# Interface edits in a minibinder against a short-chain dehydrogenase

The binder covers a largely hydrophobic surface near the C-terminus of a short-chain dehydrogenase, made up of helices, an exposed strand edge and a rim of charged side chains. The starting design is a minibinder of 74 residues.

Target sequence: MDKKVAVLTGGTSGIGMQTALALKDAGYTVYELSRRAQGVEGLNHLVADVTDEAAVKNAVDEIIEREGRIDVLVNNAGFGISGAVEFTKTEDAKRLFDTNFFGMVNMNRAVIPVMREAGRGRIVNIGSVAGQIPIPFQTYYSAAKAATNSYTMALANELRPYGVTVCAVQPGDIKTGFTKAREKSIDGDDIYGGRIGRSVARMEHDEQTGMEPSIAGRFIADVAMKKKVSPIYTIGASYSFLTFLTRFMSRKTMNKIIGSIYAK

Starting binder sequence: MEFDEEELIKMFVELFKLLKELDSDKDVDIIVLEDDKFYKGDKTKKKVKKIFEKVKKEFPDFKEFLEELEKYML

A model of the two together, with the target as the first chain:
């Protein structure tokens, strides 16, 4: 029994679930970690909050006790906050970072010793195009995903000699079914001339008309299984194009383009 | 490049809008950017070409600039 083992966070819905299912279909024994009491049929489920470092260590230790290996880690757990910075509590911004960034840190700290000692492993951090194309009224989410990119590139260099590779995948807008995608607020919209509400409505429309999660999930699984990886992948025509433009358009011009789209 | 900034922004917003329609088009292969290189299928290349032709017609002052950008995506 030499099946490869994949661990994924936030695997009960959306692209996390679709990534986990694609890895299972490719022959992996797949564990998904989430706060939910019940997992997804066909996947091994462990209850763990990624912000709880002890719970993460316990879950990883259980997987190792059962399987003896971890070959792939996909850091996907996270949530969004949309609204004006002025009217978003600092505690909520910190909580977003605790999940979206430090949850990844907790998982990596638990899994890296296992992969390094084995001389093999792949870590895929689920970023967002917002990390490279900052989105107004998603300022904290954008910042956390930018931190993910910087962290990924630095960690890839740290682990290179030990056969452990690290990369990020930046999805654009993904069609999410009934899964809660963001905590949304239009507090202060009267002060902001209705711009917060228009931006949140645009974000909701973009999510509803975005890429199917199964398409994104299969691509992420393919990246997890590739022999060689690049540091960062962007998926989707529109955001791949905007990301490409950042290479030779000024920051001022790019910021005006983004503002024209999301903060009229 | 010396363009009217307001027209440049309008042109990029329109191009972004049209490219976004590809992201939900079931007849189009996924577009991926890896290390400044686009990966796409032949059906996708044809649709990208059509989108650039539309934008060149709407924004003729940007024709040569758009032809340069199009080369990177094809």
């Amino acid at each position: 029994m030499d099946k490869k083992v994949a661990v994924l966070t936030g695997g009960t819905s959306g692209i996390g679930m679709q990534t986990a299912l694609a890895l299972k279909d490719a022959g992996y024994t797949v564990y998904e970690l989430s706060r939910r009491a019940q997992g997804v049929e066909g996947l091994n489920h462990l209850v763990a909050d990624v912000t709880d470092e002890a719970a993460v260590k316990n879950a990883v230790d259980e997987i190792i006790e059962r399987e003896g290996r971890i070959d792939v880690l996909v850091n996907n757990a996270g949530f969004g906050i949309s609204g004006a910075v002025e009217f978003t509590k600092t505690e909520d911004a910190k909580r977003l970072f605790d999940t979206n960034f430090f949850g990844m840190v907790n998982m990596n700290r638990a899994v890296i010793p296992v992969m390094r000692e084995a001389g093999r492993g792949r870590i895929v951090n689920i970023g967002s195009v917002a990390g490279q194309i900052p989105i107004p009224f998603q300022t904290y989410y954008s910042a956390a995903k930018a931190a993910t990119n910087s962290y990924t590139m630095a960690l890839a260099n740290e682990l290179r000699p030990y056969g452990v590779t690290v990369c990020a995948v930046q999805p654009g807008d993904i069609k999410t079914g009934f899964t809660k995608a963001r905590e949304k607020s239009i507090d202060g919209d009267d002060i902001y001339g209705g711009r917060i509400g228009r931006s949140v409505a645009r974000m909701e429309h973009d999510e509803q008309t975005g890429m199917e999660p199964s398409i994104a999930g299969r691509f992420i699984a393919d990246v997890a299984m590739k022999k060689k990886v690049s540091p960062i992948y962007t998926i989707g025509a529109s955001y791949s194009f905007l990301t490409f433009l950042t290479r030779f358009m000024s920051r001022k011009t790019m910021n005006k383009i983004i503002g024209s789209i999301y903060a009229k | 490049m010396e363009f009217d900034e307001e027209e440049l922004i309008k042109m990029f917003v329109e191009l972004f809008k049209l490219l976004k329609e590809l992201d939900s088009d079931k007849d189009v292969d996924i577009i991926v950017l890896e290390d400044d290189k686009f990966y796409k299928g032949d059906k996708t290349k044809k649709k990208v070409k059509k989108i650039f032709e539309k934008v060149k017609k709407e924004f003729p002052d940007f024709k040569e600039f758009l032809e340069e950008l199009e080369k990177y995506m094809l």

Binder helix 1 lies across target A237, S238, F241 and I257. A loop and strand 1 follow the target backbone at T234 and G236, while strand 2 and helix 3 cover target F241 and F244. All structures and binding effects described here are computed, not measured.

Each mutant is made from, and compared with, the best design so far, called the reference. Residues numbered up to 74 are the binder's, and higher numbers are the target's.

## F16W+D23T

The F16W+D23T mutant ranks far lower than the starting design. In the reference, F16 sits among target S238, Y239, L242 and I261, and D23 hydrogen-bonds to S238 and the A237 backbone. The mutant cannot be placed reliably on the target. Crowding by tryptophan and loss of the carboxylate are both plausible causes, but the two helix 1 edits cannot be separated.

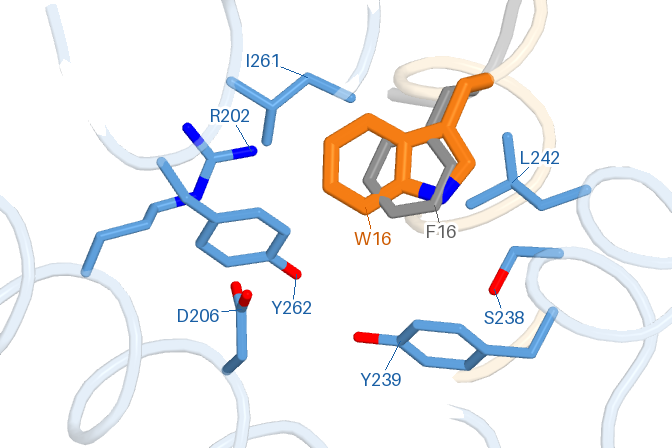
F16W beside target S238, Y239, L242 and I261, with the old side chain in gray, the new one in orange and target residues in blue. Dashes in these pictures mark polar contacts in a single prediction; the description keeps to bonds found in a majority of the models.

## F38S

With F38S, predicted binding is much weaker. The phenylalanine on strand 2 rests against target S240, F241 and F244, and the serine mutant has no dependable bound arrangement. A small polar side chain probably cannot replace the ring over this aromatic patch.

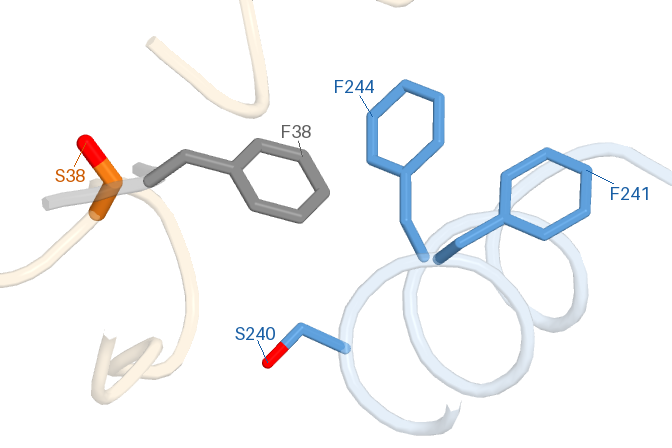
F38S with target S240, F241 and F244.

## I31V

I31V is computed to be favorable and becomes the reference. This loop residue keeps its backbone hydrogen bond to target G236 and its contact with A237, and now also packs against G236. Removing one carbon while keeping the β-branch may let the loop settle closer to the target backbone.

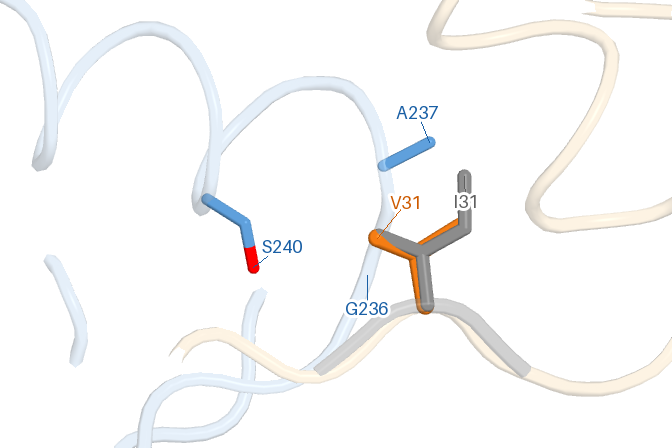
I31V with target G236, A237 and S240.

## E34Q+Y72R

The modelled interface improves with E34Q+Y72R, and both edits are carried forward. On strand 1, Q34 still lies against target S230 and Y233, keeping the hydrogen bond to S230 but losing that to Y233. On helix 3, R72 contacts F244 as the tyrosine does. The pair makes the binder more positive, but the contacts do not explain the gain.

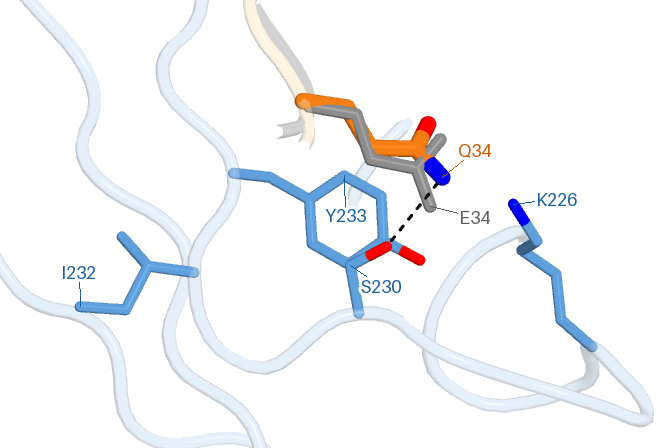
E34Q with target K226, S230, I232 and Y233.

## D23K

The D23K mutant is expected to be a much weaker binder. Aspartate accepts hydrogen bonds from the backbone of target A237 and S238 and also bonds to the S238 side chain, whereas lysine only grazes T209. Binder F12, V13 and L19 lose contacts too. The carboxylate appears to cap the start of a target helix, where free amide groups suit a negative charge.

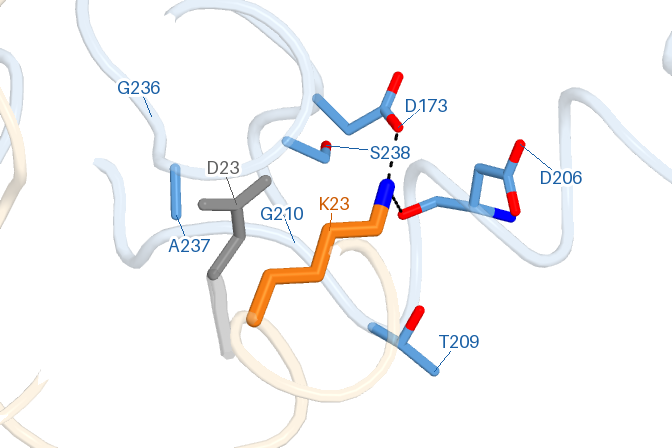
D23K with target T209, G236, A237 and S238.

## V31M+R72K

Under V31M+R72K, the modelled interface deteriorates sharply. M31 contacts target F219 in place of G236 and A237, and the backbone hydrogen bond to G236 disappears. K72 stays on F244, while binder K20 loses a salt bridge to D206. Displacement of the loop by the long methionine is a reasonable inference, although neither edit is tested alone.

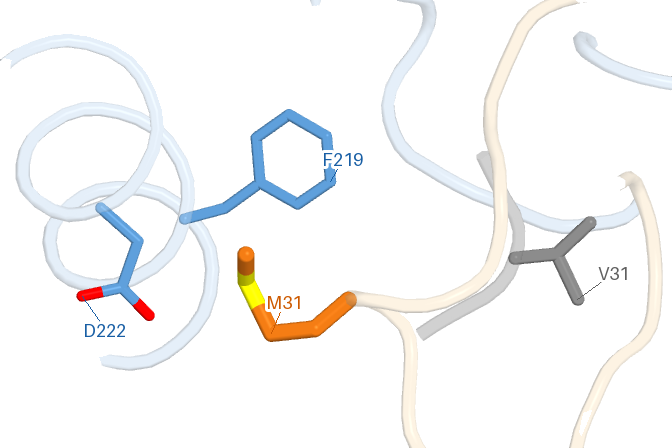
V31M near target F219 and D222, with the old binder superimposed on the new pose.

## R72I+M73I

R72I+M73I ranks lower than the reference. Both helix 3 positions keep their partners, with I72 on target F244 and I73 on F241, so the contacts offer no clear cause. Adjacent β-branched residues may suit the helix less well than flexible arginine and methionine.

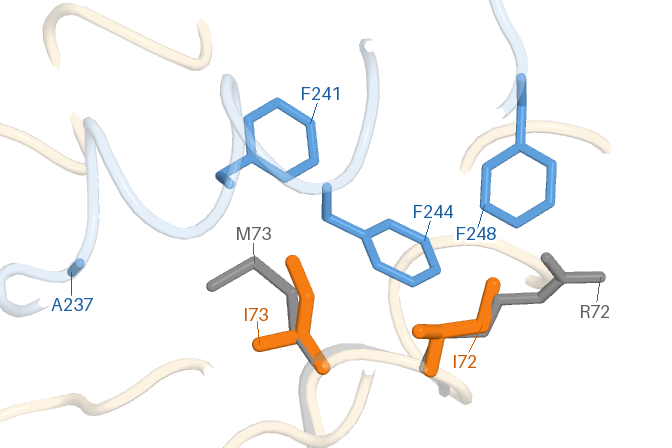
R72I and M73I with target A237, F241, F244 and F248.

## F12L+L19F

Predicted binding is stronger with F12L+L19F, which becomes the reference. L12 retains target L245 and I257 but, in this model, gives up F241 and M249, and binder F65 now reaches M249. F19 keeps the leucine's partners, A237, S238 and F241. Moving the aromatic bulk along helix 1 may fit the surface better, though the credit belongs to the pair.

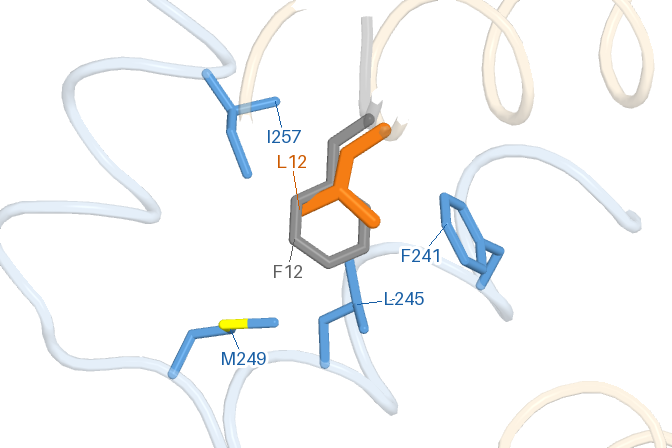
F12L with target F241, L245, M249 and I257.

## F19H+V32L+M73Y

F19H+V32L+M73Y is computed to be strongly unfavorable. H19 keeps the same neighbors, L32 holds target F219 but loses I235, and Y73 adds F244 to F241. Binder D23, V31 and L33 lose packing against A237, G236 and S240, respectively. A more polar ring at 19 or extra bulk at 32 or 73 could each loosen this central stretch.

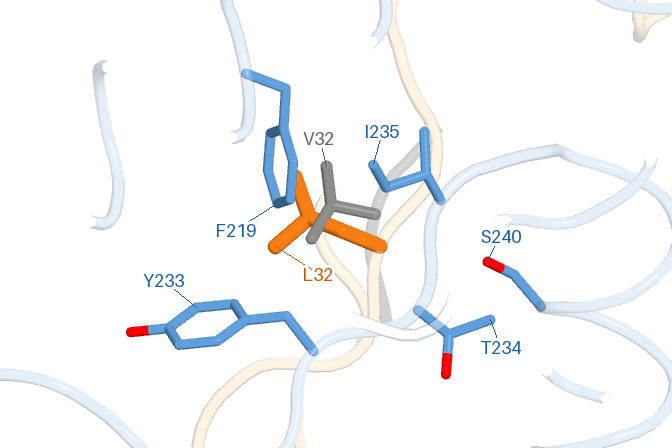
V32L with target F219, Y233, T234 and I235.

## K26Q+F38M

The K26Q+F38M mutant ranks far lower. Glutamine removes the loop's salt bridge to target E212 and finds no lasting partner. M38 still covers S240 and F244 but misses F241, and D23 loses packing on G236 and A237. The result agrees with F38S in suggesting a need for the ring, although the lost charge pair may also contribute.

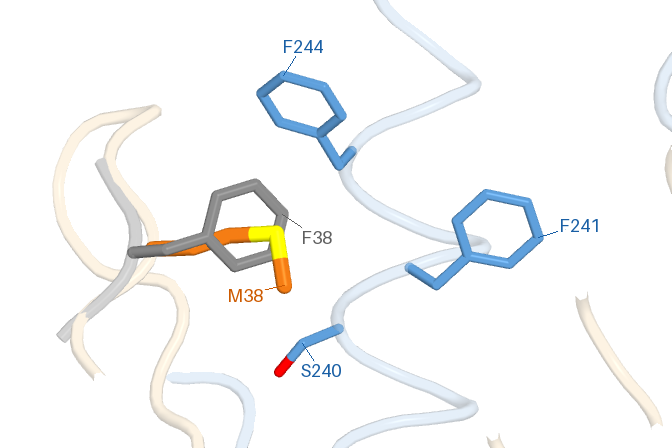
F38M with target S240, F241 and F244.

## S24A+I30P+D36G

S24A+I30P+D36G ranks higher, and all three edits enter the reference. A24, like serine, only brushes target T209 and G210. P30 keeps I215 and I235 but releases M211 and F219, and G36 gives up the salt bridge to R247. Binder L33 gains a backbone hydrogen bond to S240. Since the edited residues lose contacts overall, the benefit may come from loop geometry, with proline and glycine helping to seat the strand between them.

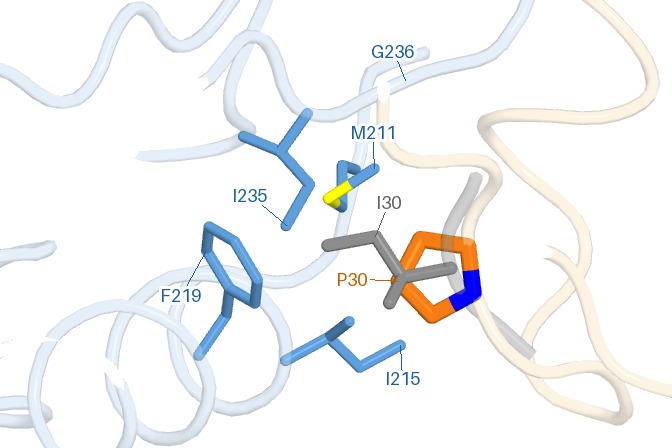
I30P with target M211, I215, F219 and I235.

## K17R

K17R makes predicted binding much weaker. The lysine on helix 1 has only marginal contact with target R202, and arginine has no persistent partner, while binder F16 gains contact with F241. These small changes do not account for so large a loss.

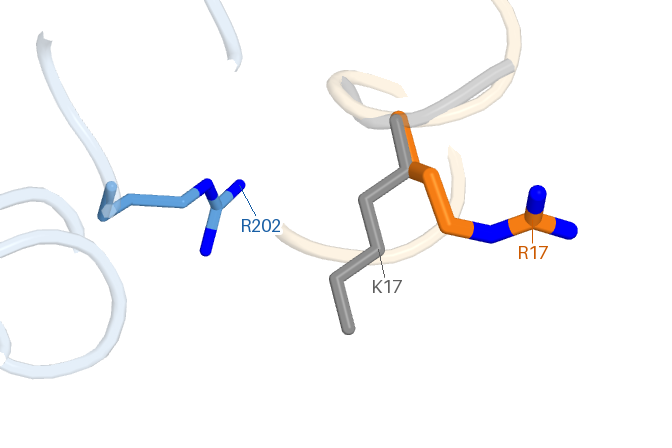
K17R with target R202.

## K17W+D23A+Q34E

The modelled interface deteriorates greatly with K17W+D23A+Q34E. W17 gains packing against target R202 and I261, and E34 restores the hydrogen bond to Y233. A23, however, touches only G236 and makes none of the aspartate's hydrogen bonds, and L33 loses its bond to S240. Loss of the helix cap would fit the D23K result, but the other edits may share responsibility.

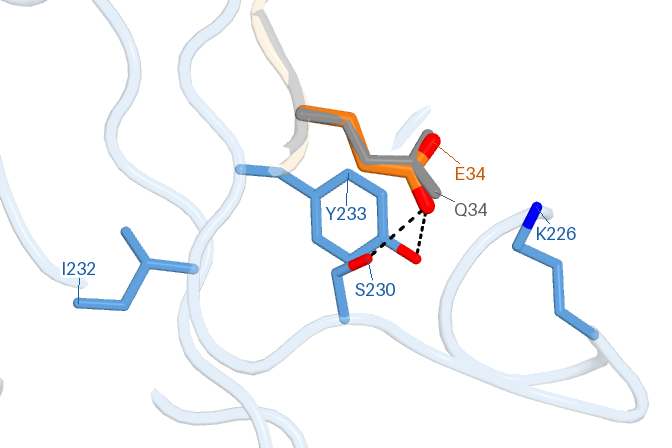
Q34E with target K226, S230, I232 and Y233.

## A24S+P30I+Q34E

A24S+P30I+Q34E, which restores three starting residues, is expected to give a weaker binder. I30 recovers target M211 and F219, E34 bonds to Y233, and S24 remains peripheral. Hydrogen bonds from binder L33 to S240 and from D35 to S230 are lost. The seating of the strand may therefore matter more than the added side-chain contacts.

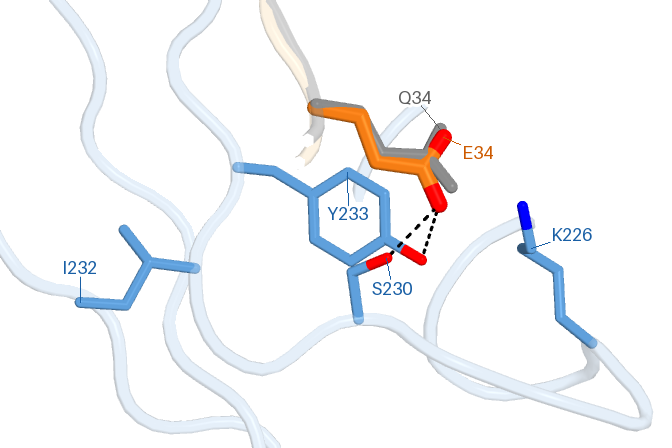
Q34E beside target S230 and Y233, with K226 and I232 also drawn.

## L22I

Predicted binding is essentially unchanged by L22I, and the reference keeps leucine. Isoleucine turns a glancing contact with target A237 into steady packing. Binder K20 gains a salt bridge to D206 but leaves S238, and L33 loses its bond to S240. This helix 1 position seems to tolerate either isomer.

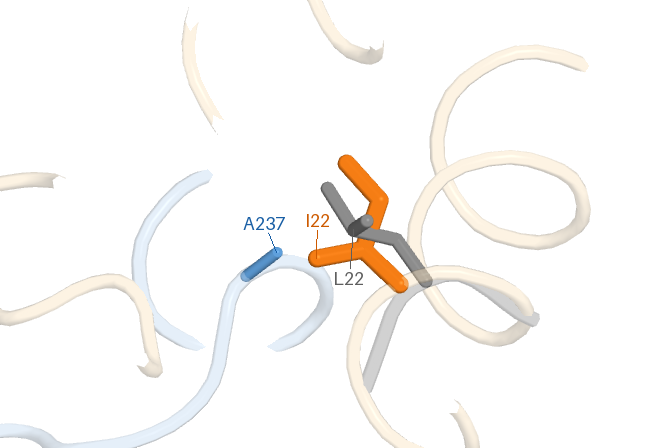
L22I with target A237.

## L8V+F16S

L8V+F16S is computed to be unfavorable. V8 loses the leucine's faint contact with target M249. S16 hydrogen-bonds to S238 and still touches L242, but no longer reaches Y239 or I261, and D23 loses its bond to the S238 side chain. The new polar contacts probably fail to make up for the ring's burial, although a contribution from L8V cannot be excluded.

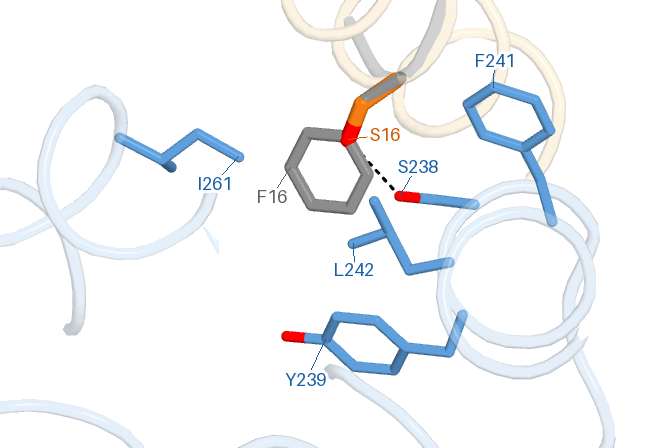
F16S with target S238, Y239, L242 and I261.

## The final design

The best design overall is the reference established by S24A+I30P+D36G. It carries F12L+L19F+S24A+I30P+I31V+E34Q+D36G+Y72R, ranks far higher than the start and has a confidently predicted interface.

Final binder sequence: MEFDEEELIKMLVELFKLFKELDADKDVDPVVLQDGKFYKGDKTKKKVKKIFEKVKKEFPDFKEFLEELEKRML

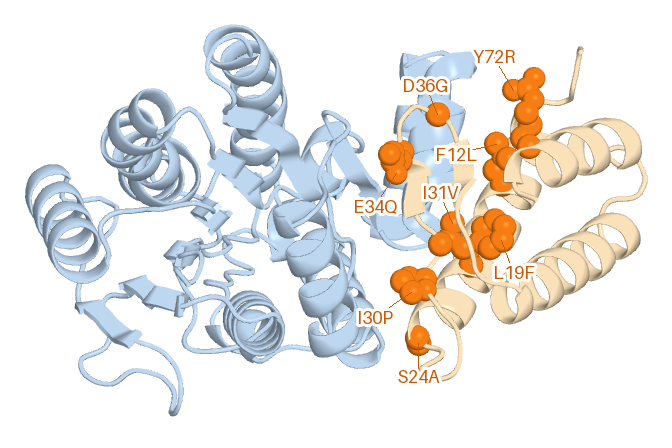
The final complex, with the target in pale blue, the binder in pale orange and side chains that differ from the start as orange spheres.

## What the predictions favor

The predictions favor a hydrophobic face held in place by polar anchors. Single edits give the clearest support to aspartate at binder position 23, capping the target helix at A237 and S238, and phenylalanine at 38, covering F241 and F244. Compact valine is preferred at 31, where the backbone pairs with target G236 while L33 pairs with T234. Lysine is preferred to arginine at 17, for no evident structural reason.

Evidence from combined edits is less direct. It favors L12, F16 and F19 along the hydrophobic side of helix 1, K26 opposite target E212, and P30 and G36 flanking a strand that carries V32 and Q34. Flexible R72 and M73 suit the contacts with target F244 and F241.

The predictions argue against removing the carboxylate at 23 or the ring at 38 and, less certainly, against resizing F16, lengthening residues 31 or 32, or placing isoleucines at both 72 and 73. Extra contacts alone are a poor guide, since several mutants that add them while disturbing the helix cap or the strand rank lower.